The binder covered a patch of a bacterial nucleotidyl transferase of the AbiEii/AbiGii toxin family, where the exposed edge of a strand lay beside nonpolar helical side chains. Every target-binder complex described here was modeled, so the structures and the binding outcomes drawn from them are predictions rather than measurements.

Target sequence: MPKTNSYLDLVGLLSKDLESHGFRPTLVGGMALVLMGSPRVTNDFDFLVSLKDLLVDTVVEVLYKHGFQLISKFNEKREVLRTIDNPRIAAARLNMDKPASAYFYHPQTELKVDLLFDFPFPASEVAGRALEIKVKHYTFRVASRDDLIRMKEIAYSDRKSASDAQDLEFLKGTIK

Starting minibinder, 72 residues: METVDIPAPDQEAALRILQQRLVARGFPPNLGLFVVPSGPDEYDVLVIYRWPDSPPDDPEPDPKRLRLRVRR

The two are predicted to dock like this:
């Protein structure tokens, strides 16, 4: 794929394919904040997905179909150091480790997608409270302000970070 | 597509300057930036914004696309 293709096309098509399988992808994290009007910089998409009656193998097949690969190692500067080429190996690792989240990398565009597997809240419940936001000709399901606050408060409870505090201030200070 | 050259010591500083310049040009201050590398010290940027007076159910404006070059 040429580098000049819309990044929204790549992620929009991925999101639609995840939806068609019943994963109910919901945008959270930095991109959700941008779409709610936060003056933020972000370089990835964070989706909360439901694995209720679905196999993680299917999630992996969808991600690899769209050119993403599971990230297996970051360097200390959070740059991607290694990915897994083989979707069967990636699925086997996720089935063994059963992590709360997994990071995927699209080498041609350098986009990253983080999938959170019913974490910290059930994806179906968050999706039920979510709103739809159109960007160009793509529609994204975006977590509600209240759910974004809840998620950010969990993240902030660790010893972090001026950015998490700023995100909470935005979410709690905006009454629209 | 517009290209913006910004003298700055790093990407983070350049992006803050870019946000300030866009607001000075009349973009709303709540604009967000989605940033992807496109080369050494070069980034593709989508400017995502919503006018504060638009009805809440109107679609967002199409993102503005630009290229950022950081001049260290």
């Amino acid at each position: 794929m040429p580098k000049t293709n819309s990044y929204l096309d790549l992620v929009g098509l991925l999101s639609k394919d995840l939806e068609s399988h019943g994963f109910r992808p919901t945008l959270v994290g930095g991109m959700a904040l941008v779409l709610m009007g936060s003056p933020r910089v972000t370089n990835d998409f964070d989706f909360l997905v439901s694995l209720k009656d679905l196999l993680v193998d299917t999630v992996v097949e969808v991600l690899y179909k769209h050119g993403f690969q599971l990230i297996s190692k970051f360097n200390e500067k959070r740059e991607v150091l290694r990915t897994i080429d083989n979707p069967r190996i990636a699925a086997a690792r996720l089935n063994m480790d059963k992590p709360a989240s997994a990071y995927f990398y699209h080498p041609q565009t350098e986009l990253k997608v983080d999938l959170l597997f019913d974490f910290p809240f059930p994806a179906s419940e968050v999706a039920g409270r979510a709103l739809e936001i159109k960007v160009k000709h793509y529609t994204f399901r975006v977590a509600s302000r209240d759910d974004l606050i809840r998620m950010k408060e969990i993240a902030y409870s660790d010893r972090k970070s001026a950015s998490d505090a700023q995100d909470l201030e935005f979410l709690k200070g905006t009454i629209k | 597509m517009e290209t913006v050259d910004i003298p700055a010591p790093d990407q983070e500083a350049a992006l803050r300057i870019l946000q300030q310049r866009l607001v000075a040009r009349g973009f709303p201050p709540n604009l967000g930036l989605f940033v992807v590398p496109s080369g050494p010290d070069e980034y593709d940027v989508l400017v995502i914004y919503r006018w504060p007076d638009s009805p809440p159910d109107d679609p967002e404006p199409d993102p503005k696309r630009l290229r950022l070059r950081v001049r260290r």

The binder's second strand paired with that edge, its L33 and V35 making backbone hydrogen bonds to the target's R40–T42 segment. Nonpolar side chains from its second and third strands rested against the nearby helices.

## Step 1: I48E

I48E ranked lower than the starting design. On the third strand, I48 had packed against target M31 and V34, whereas the variant could not be placed reliably. A carboxylate probably paid a penalty for losing water beside these nonpolar residues.

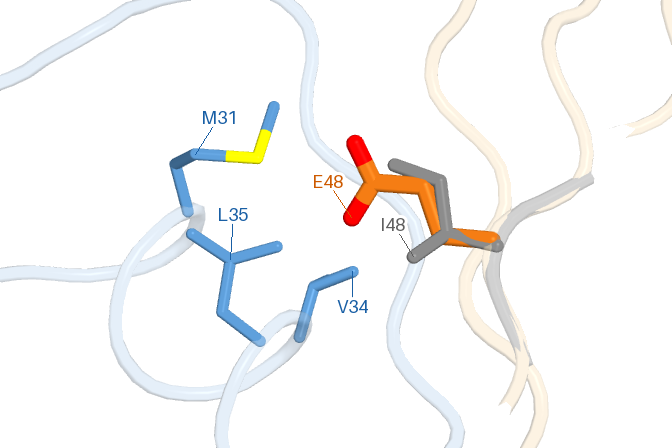
I48E overlaid on the earlier pose near target M31, V34 and L35, with the old side chain gray, the new one orange and target residues blue. The close-ups each come from a single predicted structure, whose polar contacts are dashed; a bond that most other predictions lack is treated as absent in the text.

## Step 2: N30T/G32Y

N30T/G32Y was predicted to weaken binding. Loop residue N30 had grazed target G37–P39, and second-strand G32 had grazed target V34, S38 and R40. No dependable pose emerged. Tyrosine may have crowded the site, although the two mutations were not separated.

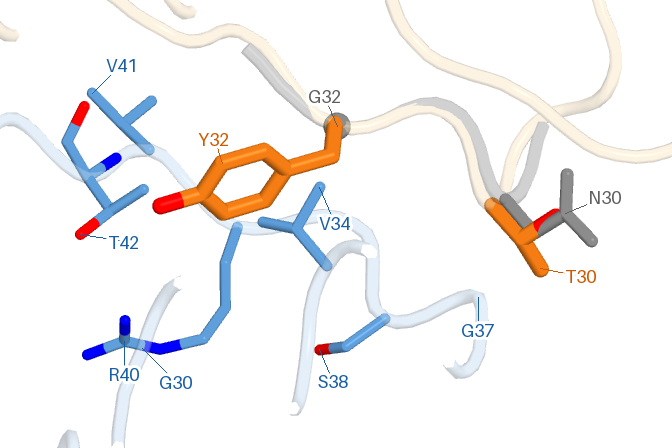
N30T/G32Y overlaid on the earlier pose near target V34, G37, S38 and R40.

## Step 3: P29V/I48M

P29V/I48M left the ranking about level and was not retained. Loop residue P29 had only brushed target P39, and methionine kept position 48 nonpolar. It may have suited target M31 and V34 much as isoleucine did, but the pose was uncertain.

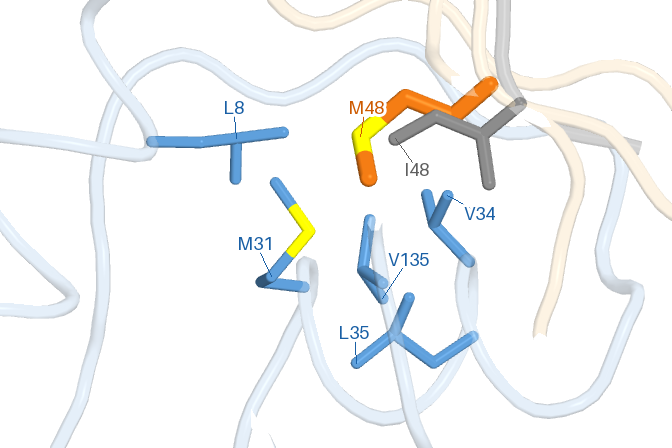
I48M with target L8, M31, V34, L35 and V135.

## Step 4: L33Q/F34H

With L33Q/F34H, the design ranked lower. On the second strand, L33 had packed against target V41, while F34 sat among target Y7, M31, T42–F45 and L111. Both replacements were more polar and plausibly compromised this packing, though their placement was unresolved.

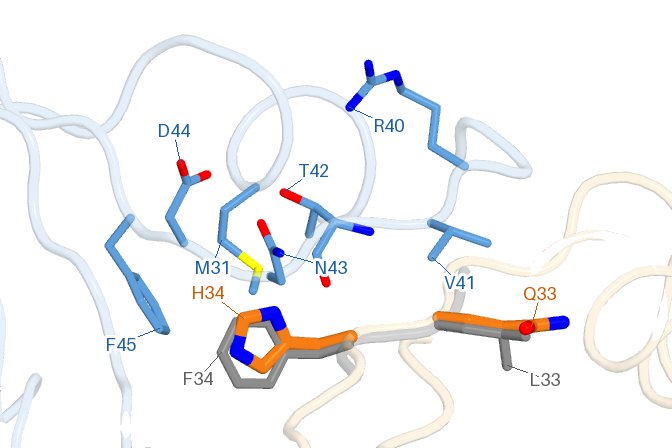
L33Q/F34H overlaid on the earlier pose near target M31 and R40–F45.

## Step 5: L31G/S38L

L31G/S38L made little difference to predicted binding and was set aside. Binder L31, in a loop, had skimmed target S38–R40, and binder S38, on the second strand, had skimmed target K3. Such marginal contacts perhaps left little to lose, but the variant had no trustworthy pose.

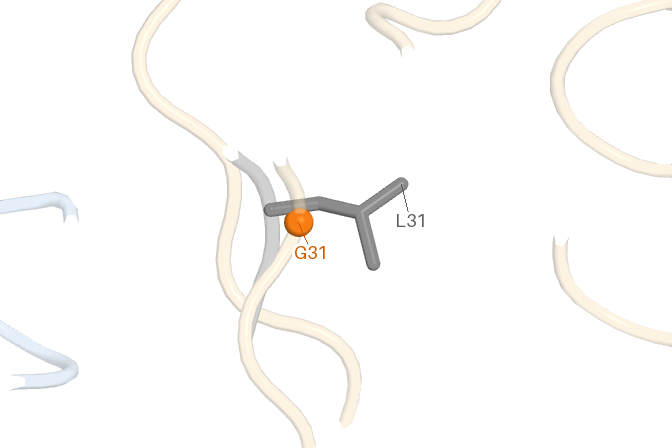
L31G, with no target residue close enough to draw.

## Step 6: V36L/R65P

V36L/R65P ranked higher and became the working design. On the second strand, leucine kept valine's contact with target Y7 and also reached target L111. Fourth-strand position 65 only brushed target T4 before and after. The extra nonpolar packing offered a likely explanation, although neither mutation was tested alone.

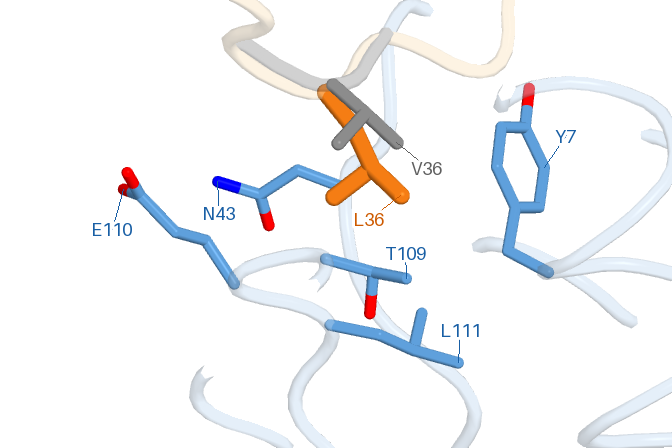
V36L with target Y7, N43 and T109–L111.

## Step 7: F34Y

F34Y was predicted to weaken binding greatly. The mutation added just a hydroxyl to the ring lodged among target Y7, M31, F45 and L111, yet no reliable pose remained. The pocket apparently lacked either room or a hydrogen-bond partner for that group.

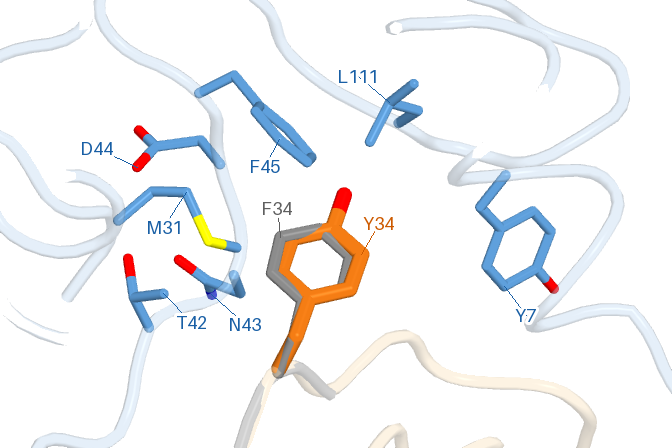
F34Y with target Y7, M31, T42–F45 and L111.

## Step 8: G32Q

G32Q ranked far below the working design. The glycine had lain close to target V34 and S38–R40, and the variant's placement was uncertain. As with the earlier tyrosine, a large side chain here may have obstructed the neighboring strand pairing.

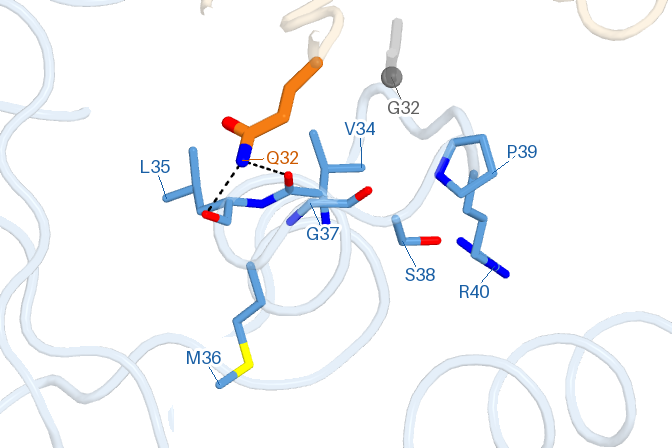
G32Q with target V34–R40.

## Step 9: P61L

Predicted binding strengthened with P61L, which was carried forward. The loop proline had made no steady target contact. Leucine packed against target L35, I133 and V135 and formed backbone hydrogen bonds with target K134 and K136, while binder P63 gained packing on that K136. Unlike proline, leucine has a backbone NH to donate, which, together with its nonpolar side chain, probably helped anchor the loop along another target strand.

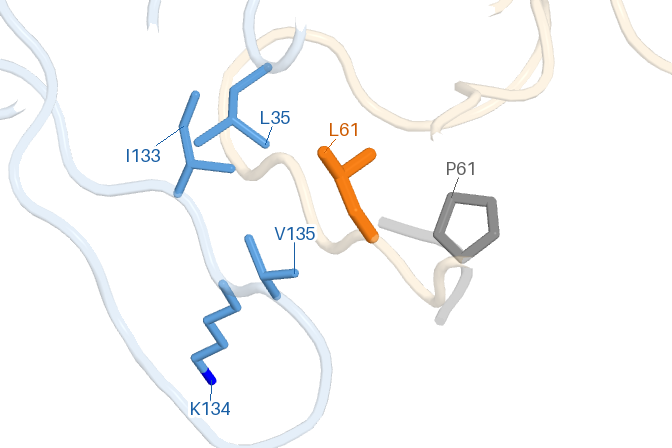
P61L, with the old binder overlaid on the new pose, near target L35 and I133–V135.

## Step 10: L66M

L66M ranked about the same and was not adopted. Both side chains at this fourth-strand position scarcely reached target T4, consistent with a peripheral role.

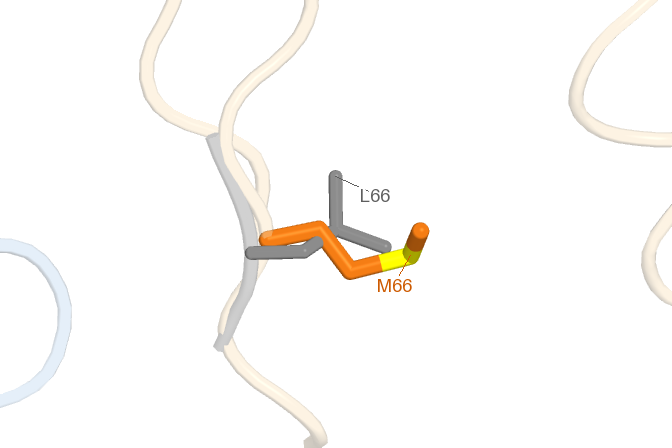
L66M, with no target residue near enough to show.

## Step 11: L36I/D62Y

L36I/D62Y ranked much lower. Isoleucine retained target Y7 but exchanged target L111 for E110. Loop residue D62 had formed a salt bridge with target K136, whereas tyrosine found no steady partner. Binder F34, L46 and L61 also lost packing on target Y7, L8 and L35, respectively. New contacts from binder R50 to target M36 and binder D57 to target K134 apparently did not compensate, and either mutation could have been responsible.

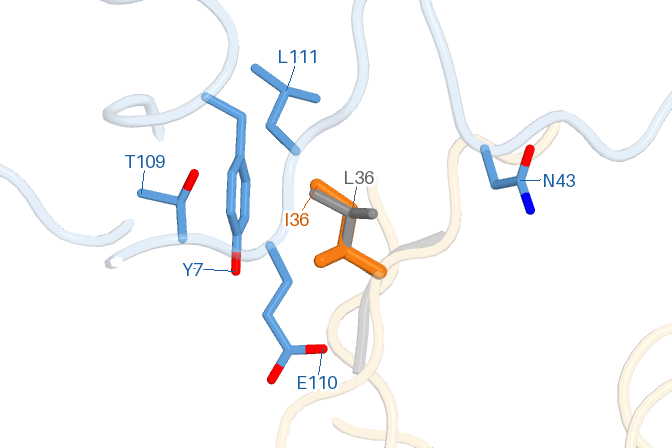
L36I with target Y7, N43 and T109–L111.

## Step 12: F34M/L36I

A large weakening of binding was predicted for F34M/L36I. Both original side chains had touched target Y7 and L111, and the variant yielded no credible pose. Replacing a flat ring with a flexible chain, and moving the leucine's branch toward the backbone, may have spoiled the fit despite preserving nonpolar character.

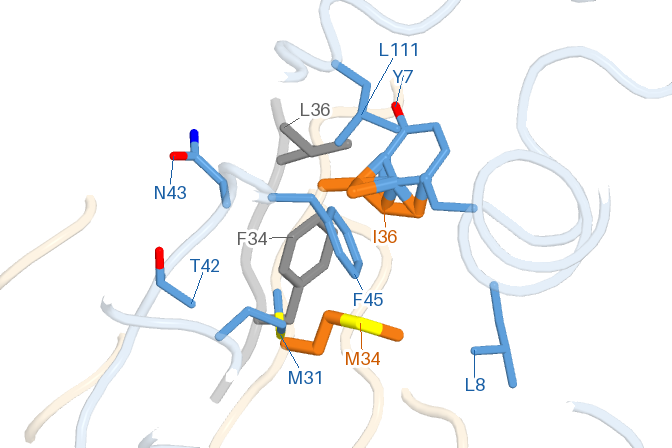
F34M/L36I with target Y7, M31, F45 and L111.

## Step 13: L31I/P65W

The ranking hardly moved with L31I/P65W, so the working design stayed. Position 31 remained marginal, while tryptophan packed against target Y7 and L8 where proline had grazed target T4 and N5. Binder N30 gained packing on target P39, and binder P63 a hydrogen bond to target K136. However, binder F34, V35 and L61 lost target Y7, V41 and V135, respectively, so gains and losses may have canceled.

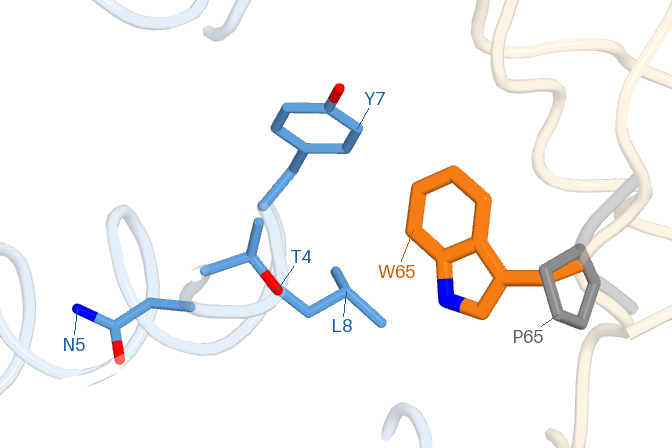
P65W with target T4, N5, Y7 and L8.

## Step 14: I48E

I48E, now made in a design carrying V36L/P61L/R65P, ranked far lower. Isoleucine's packing on target M31 and V34 again gave way to an uncertain pose, suggesting that the added contacts elsewhere could not offset a charge here.

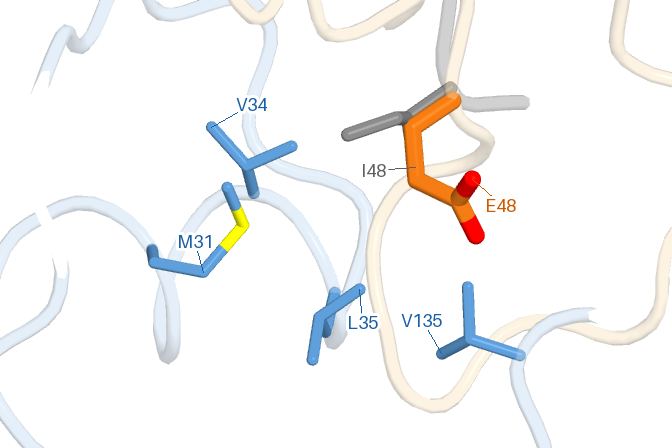
I48E overlaid on the earlier pose near target M31, V34, L35 and V135.

## Step 15: D62Q

D62Q was predicted to weaken binding. Neutral glutamine lost the salt bridge to target K136 and held no steady contact, although binder L36 gained target N43. This single mutation supported a role for the negative charge, which D62Y had also removed.

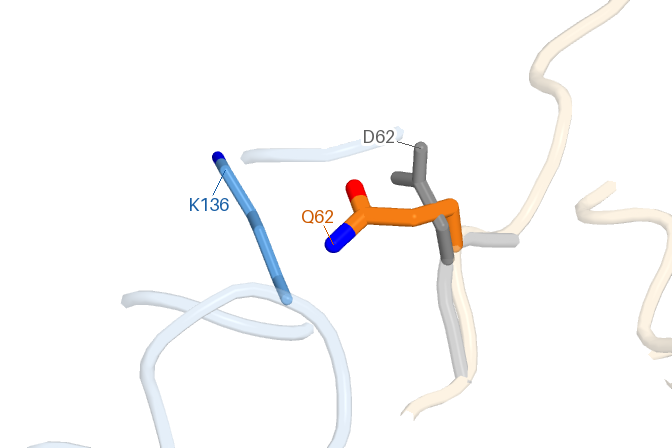
D62Q with target K136.

## Step 16: Q19R/D44N

Q19R/D44N ranked higher and was kept. In the first helix, Q19 had only brushed target P39 and V41, whereas arginine packed against that proline and hydrogen-bonded to its backbone. On the binder's third strand, D44 had packed against target T4 and Y7; asparagine kept the Y7 packing and added a hydrogen bond to it. Either new bond, or both, may have contributed.

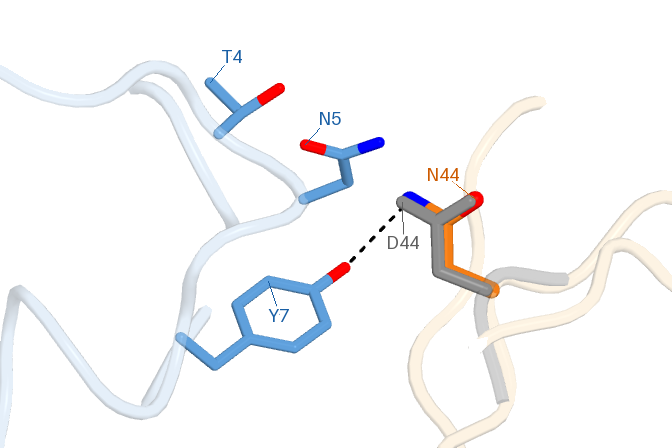
D44N with target T4, N5 and Y7.

## Step 17: R19W

R19W lowered the ranking. Tryptophan lost both the packing and the hydrogen bond at target P39 and found no stable substitute. Arginine's long, flexible chain, tipped with hydrogen-bond donors, seemed better suited to reaching that backbone.

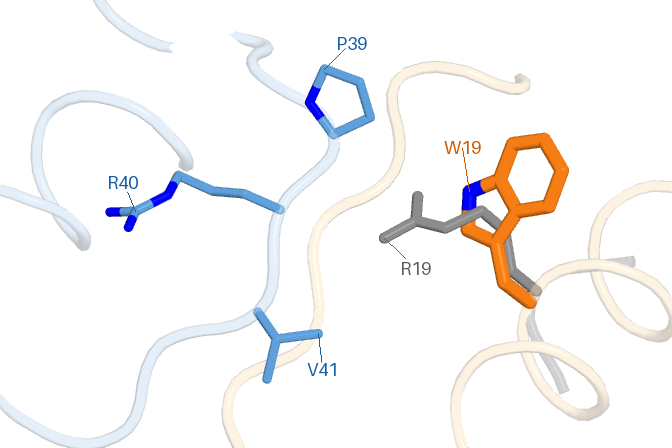
R19W with target P39, R40 and V41.

## The resulting interface

The best design came from step 16, carried Q19R/V36L/D44N/P61L/R65P and ranked far higher than the start, with a confidently predicted interface.

Final sequence: METVDIPAPDQEAALRILRQRLVARGFPPNLGLFVLPSGPDEYNVLVIYRWPDSPPDDPELDPKPLRLRVRR

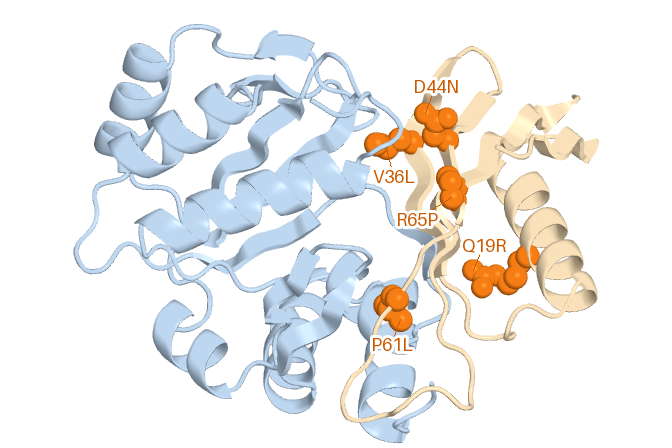
The final complex, with the target pale blue, the binder pale orange and the side chains that differ from the start as orange spheres.

The predictions favored backbone pairing at two sites: binder L33 and V35 along target R40–T42, and binder P59 and L61 along target K134–K136. Around these, they favored closely fitting nonpolar side chains: phenylalanine at binder position 34, leucine at 36 against target Y7 and L111, isoleucine or possibly methionine at 48, and leucine at 61. The preferred polar residues were aspartate at 62 opposite target K136 and arginine at 19 reaching target P39, with asparagine at 44 supported only as part of a pair. They disfavored bulk at binder position 32, a negative charge at 48, loss of the charge at 62, tryptophan at 19 and every variant that replaced F34.